# Mutating a minibinder against a putative Bacillaceae acetyltransferase

The target, a putative acetyltransferase from Bacillaceae (possibly one domain of it): MIDTENIKIMEIESRFEREAKRVILAGMEEYFGFIDHSLNPDLDDILLSYQKVGSKFLIAVFEARVIATAAVVKEDEGTARLVRMSVVKEFRRSGIGRRMLRSMERYAFQTGYRKLVLETHREWEQAIRFYMDNGYEMYVDDGQRAHMWKDVITNSCSPEDFS

The starting minibinder, 64 residues long: MEYEPMTEEVLEEFMELANRGHIKETMKDFRKDLERSVKRGEITPEEARSYLRKLYDYSSPPFV

The binder has three helices and a C-terminal loop. Helix 2 lies against the target's aromatic Y31, F32 and F34. Helix 3 shares that patch and reaches target L39, N40, Q144 and R145, while the loop meets target Y31 and T120.

All structures and outcomes here are computed, and none comes from measurement. Each variant is made from the current lead, the best design so far.

## Variant 1: D57->I

Binder D57, in helix 3, only grazes target R145. Isoleucine here is predicted to destabilize the complex severely. No reliable binding arrangement emerges, and so marginal a contact does not explain the size of the loss.

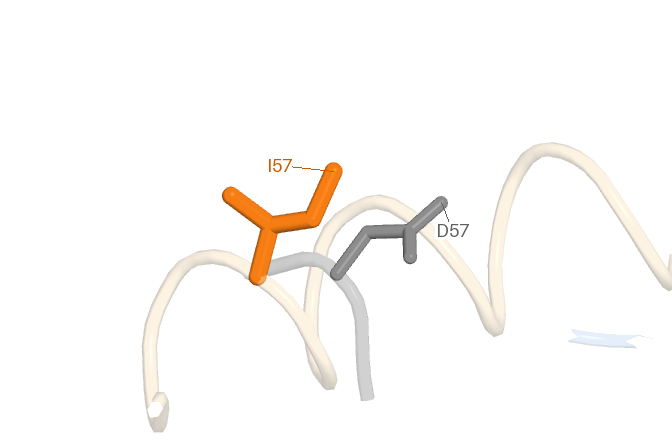
Binder mutation D57->I, with the old side chain gray and the new one orange; target residues, blue in close-ups, are too distant to appear here. Each close-up shows one of several predicted models, with close polar atoms joined by dashes; only those that persist from model to model count as bonds in the text.

## Variant 2: N19->D

In helix 1, binder N19 sits at the fringe of target H121, E123 and Q144. With aspartate, predicted binding is essentially unchanged, and the mutation is not kept. D19 hydrogen-bonds to H121 and rests against Q144, perhaps gaining only enough to repay the cost of partly desolvating a charge.

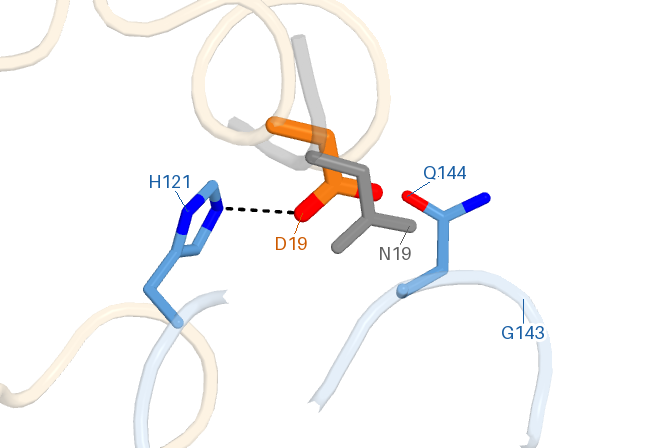
Binder N19->D beside target H121, G143 and Q144.

## Variant 3: P62->S

Binder P62, in the terminal loop, leans on target T120. Serine is predicted to strengthen binding, and this variant becomes the current lead.

S62 hydrogen-bonds to target Y131. Its neighbors gain too: S60 forms a backbone hydrogen bond with target H121, P61 meets target W124, and F63 reaches target G27. Removing the proline ring probably lets the loop settle more fully into the site.

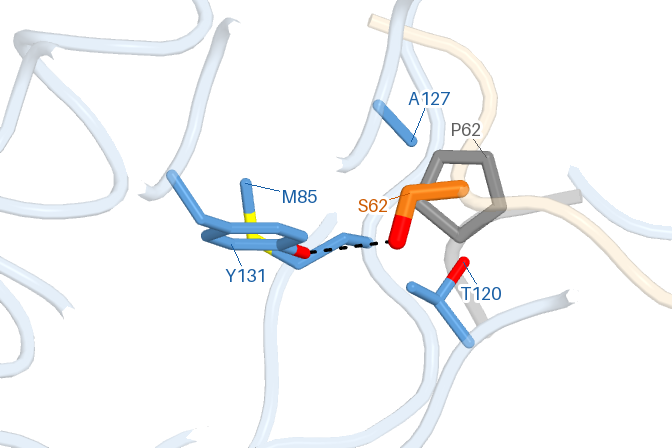
Binder P62->S near target M85, T120, A127 and Y131, with the old binder overlaid on the new pose.

## Variant 4: S60->R

Binder S60 uses its backbone to hydrogen-bond with target H121 and R145. Predicted binding is improved by arginine, which joins S62 in the current lead.

R60 keeps both bonds and lies against target F32, while binder P61 gains target M28 and F32. Some contacts go, including those of binder Y56 and F63 with M28. Packing by arginine's long side chain may outweigh both these losses and the nearby positive charge of target R84.

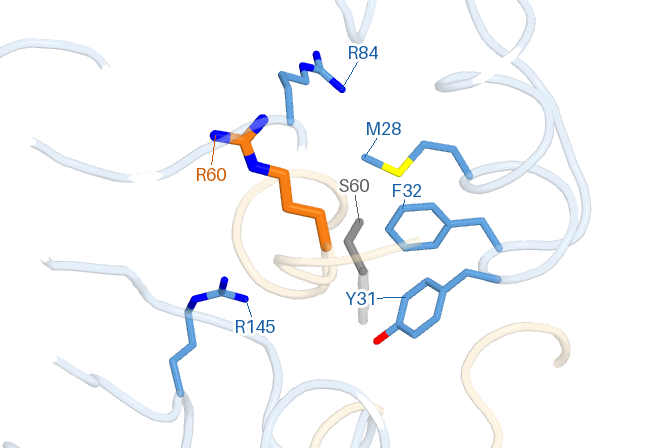
Binder S60->R among target M28, Y31, F32, R84 and R145.

## Variant 5: L52->R

Binder L52, in helix 3, makes a hydrophobic contact with target L39. Arginine is predicted to weaken binding greatly. The binder can no longer be placed with confidence, plausibly because a bulky, charged group suits this leucine pairing poorly.

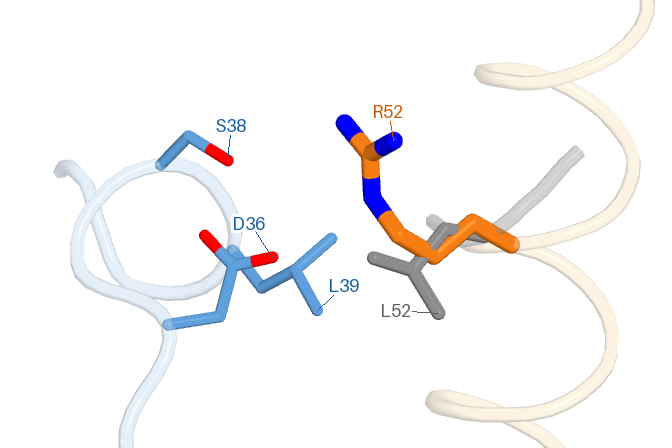
Binder L52->R with target D36, S38 and L39.

## Variant 6: I23->T

From helix 2, binder I23 presses against target Y31 and F32. Predicted binding is reduced with threonine, so isoleucine stays. T23 still touches both rings, but being smaller and more polar it probably covers them less well.

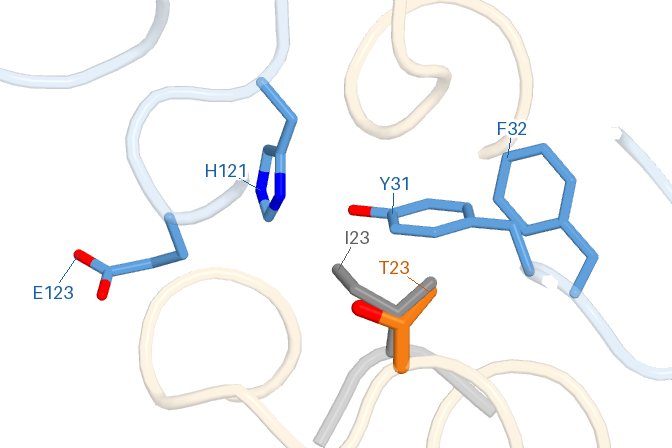
Binder I23->T near target Y31, F32, H121 and E123.

## Variant 7: V64->M

The binder's last residue, V64, touches target G27 and S86, and its backbone hydrogen-bonds to target M85 and R92. Methionine is predicted to stabilize the complex and is carried forward with R60 and S62.

The terminus changes partners: M64 nestles among target M28, Y31 and W124, with a backbone bond to target R84. Binder S62 gains a hydrogen bond to target R81 and binder N19 one to target Q144, although binder Y58 loses some packing. A long, flexible nonpolar side chain seems to suit this aromatic-rich cluster.

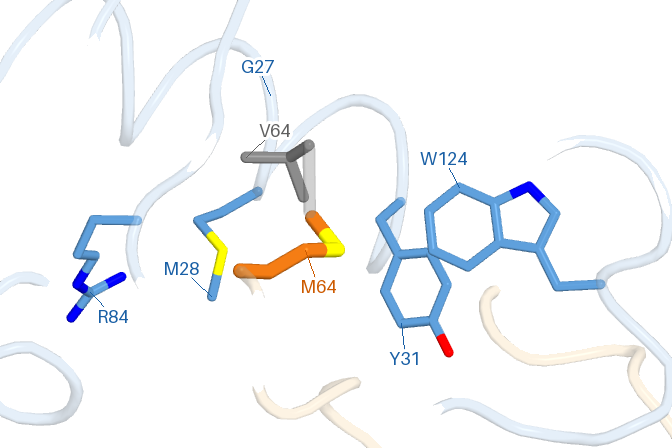
Binder V64->M among target G27, M28, Y31, R84 and W124, with the old binder overlaid on the new pose.

## Variant 8: Y56->F

Binder Y56, in helix 3, contacts target M28, F32, F34 and L39 and hydrogen-bonds to target N40. Phenylalanine, which lacks only the hydroxyl, is predicted to weaken binding sharply. The ring retains M28, F32 and L39 but loses F34 and N40, suggesting that the hydroxyl both supplies a polar anchor and positions the ring.

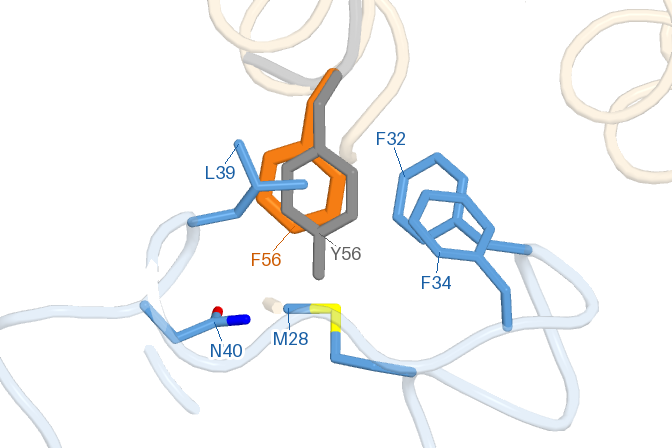
Binder Y56->F with target M28, F32, F34, L39 and N40.

## Variant 9: N19->D

In the current lead, binder N19 now hydrogen-bonds to target H121 and Q144. Aspartate in this setting again leaves predicted binding about the same, and N19 is retained. D19 trades those bonds for a salt bridge to target R145, apparently an even exchange.

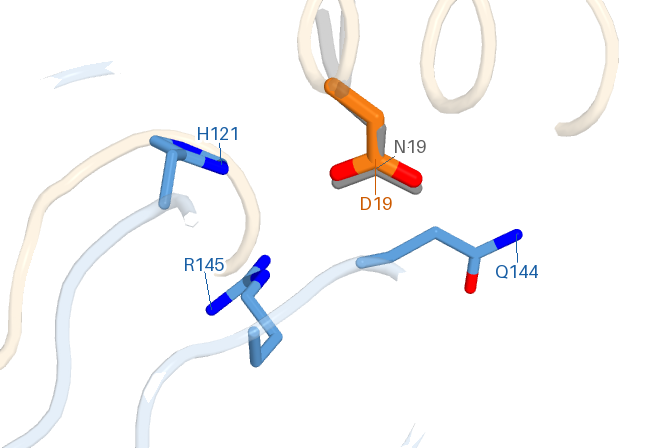
Binder N19->D beside target H121, Q144 and R145.

## Variant 10: R53->K

Binder R53, in helix 3, lies along target L39 and hydrogen-bonds to the backbone of target S38. Lysine makes no appreciable difference to predicted binding and is not adopted. It keeps the L39 contact without the hydrogen bond, which therefore probably contributes little.

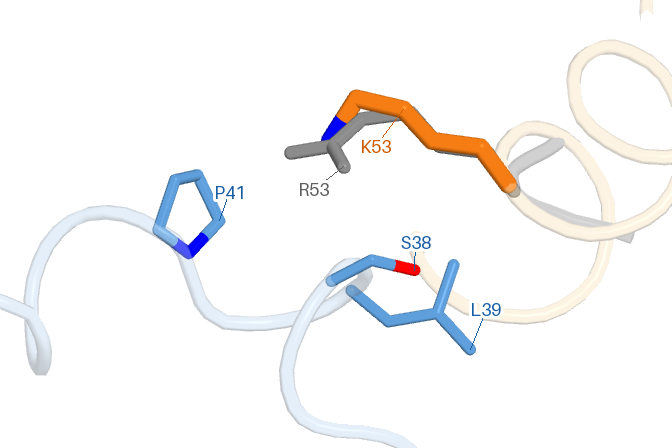
Binder R53->K near target S38, L39 and P41.

## Variant 11: P61->W

Binder P61 fits against target Y31, T120 and W124. With tryptophan, predicted binding is drastically reduced, and no dependable model of the complex results. The large ring may not fit, and the loop may also miss proline's rigidity.

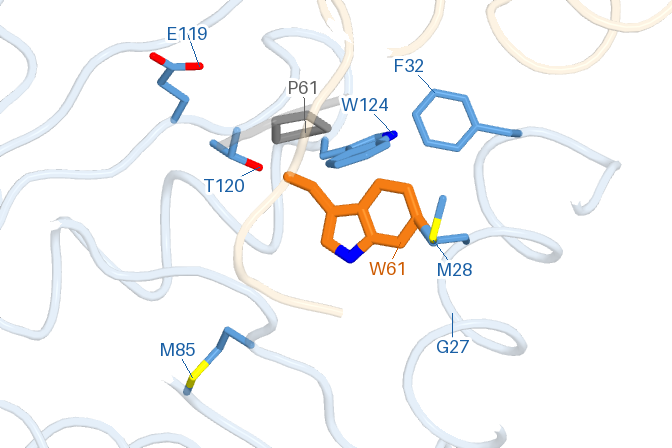
Binder P61->W amid target residues including M28, F32, T120 and W124.

## Variant 12: R20->F

Binder R20, in helix 1, makes only glancing contact with target E123. Phenylalanine is predicted to destabilize the complex, so R20 remains. F20 is just as peripheral, and the contacts offer no clear explanation, though a longer-range attraction to E123 may be lost.

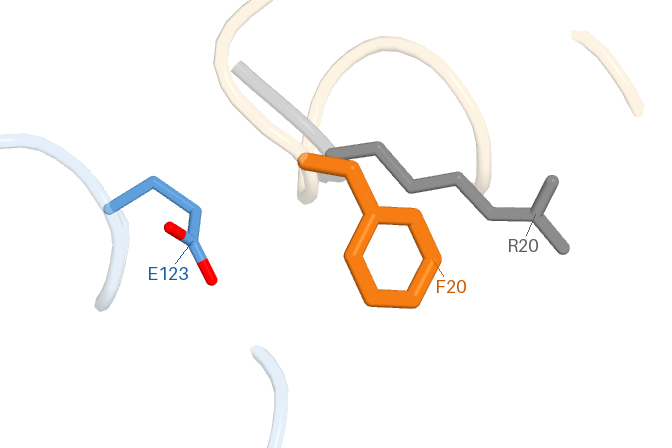
Binder R20->F and target E123.

## Variant 13: Y56->I

Isoleucine replaces binder Y56, which spans target M28, F32, F34, L39 and N40. The mutation is predicted to weaken binding greatly. I56 reaches only F32 and F34, and binder R60 also loses target M28. Hydrophobicity alone seems no substitute for tyrosine's reach and hydrogen bond.

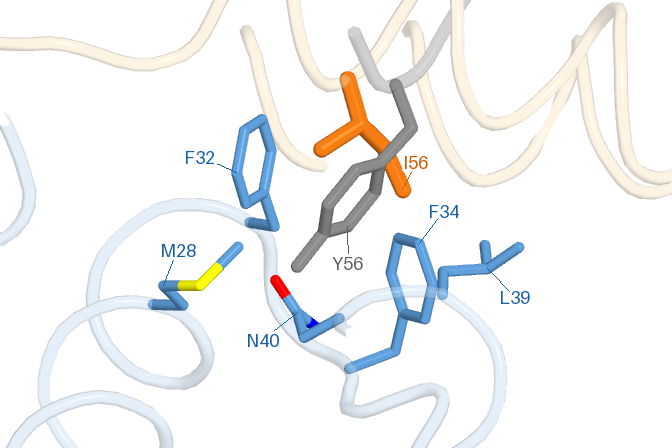
Binder Y56->I with target M28, F32, F34, L39 and N40.

## Variant 14: M64->G

Binder M64 sits among target M28, Y31 and W124. Removing its side chain is predicted to destabilize the complex strongly. G64 keeps the backbone bond to target R84 but none of the packing, and other binder contacts rearrange. This supports the idea that the terminal side chain acts as an anchor.

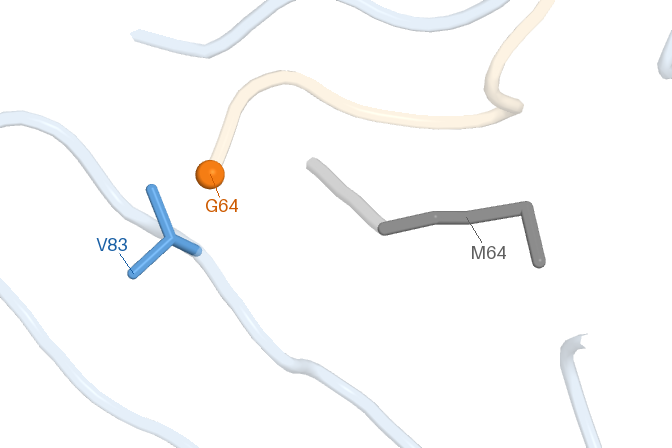
Binder M64->G near target V83, with the old binder overlaid on the new pose.

## Variant 15: A18->E

Binder A18, in helix 1, just brushes target H121. Predicted binding is much reduced with glutamate, even though E18 forms a salt bridge to target R145 and a backbone hydrogen bond to H121. These contacts do not explain the loss; the cost of accommodating a larger, charged group is one possibility.

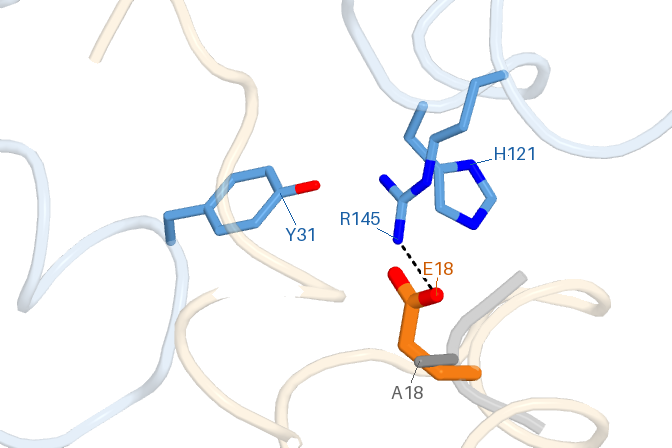
Binder A18->E beside target Y31, H121 and R145.

## Variant 16: R60->P

Binder R60 now rests on target M28 and F32, close to target R84. Proline is predicted to weaken binding severely. P60 only skims target E119, T120 and H121, and the binder shifts, with S59 losing target F32 and P61 losing target T120. Lost packing and a constrained backbone probably both contribute.

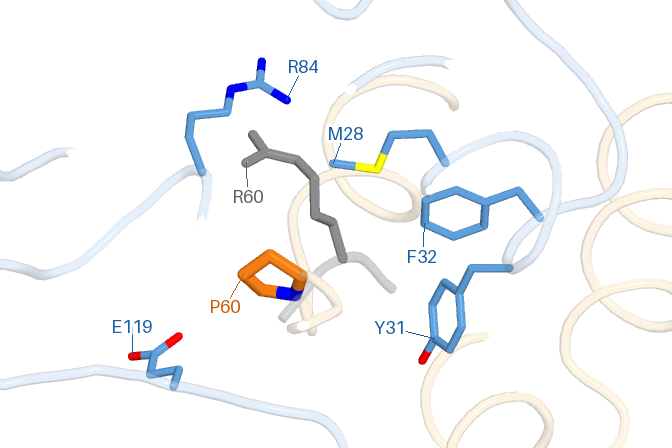
Binder R60->P with target M28, Y31, F32, R84 and E119.

## Variant 17: Y56->E

Glutamate takes the place of binder Y56, which bonds to target N40 amid target M28, F32, F34 and L39. Predicted binding is greatly reduced, and the binder's placement becomes uncertain. A carboxylate likely fares poorly in these nonpolar surroundings and cannot reproduce the ring's packing.

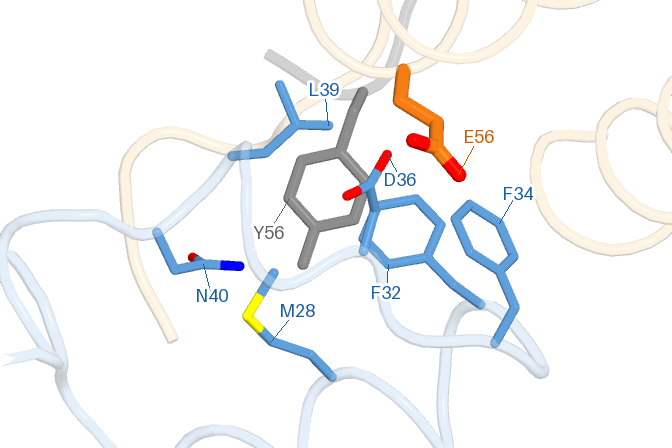
Binder Y56->E among target M28, F32, F34, D36, L39 and N40.

## The final design: S60->R, P62->S and V64->M

The best design is variant 7, whose predicted binding is greatly improved over the start and whose interface is modelled with confidence. All three of its mutations lie in the terminal loop.

Its sequence: MEYEPMTEEVLEEFMELANRGHIKETMKDFRKDLERSVKRGEITPEEARSYLRKLYDYSRPSFM

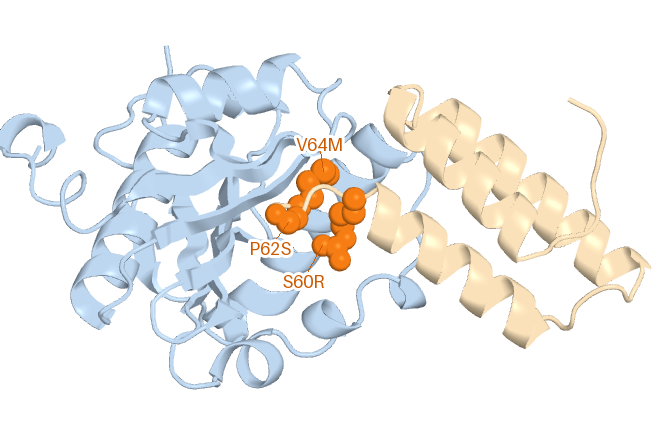
The final complex, with the target pale blue, the binder pale orange, and the mutated side chains R60, S62 and M64 as orange spheres.

## What this target wants from a binder

The predictions favor nonpolar cover over target Y31, F32, F34 and L39. Binder position 56 is central and calls for tyrosine, whose ring packs while its hydroxyl reaches target N40. Around it, isoleucine is preferred to threonine at 23 and leucine to arginine at 52.

In the binder's loop, they favor a long side chain such as arginine at 60, compact proline at 61, small hydrogen-bonding serine at 62, and flexible, nonpolar methionine at 64. Binder F63 is modelled in a hydrophobic pocket that includes target L82, M85, L118, W124 and Y131, although no variant tests it.

Aspartate at binder position 19 and lysine at 53 are tolerated without predicted gain. The predictions argue against introducing charge at 18, 52 or 56, dropping the hydroxyl at 56, or placing phenylalanine at 20. In the loop, they disfavor proline at 60 or 62, a bulky ring at 61, and removal of the side chain at 64.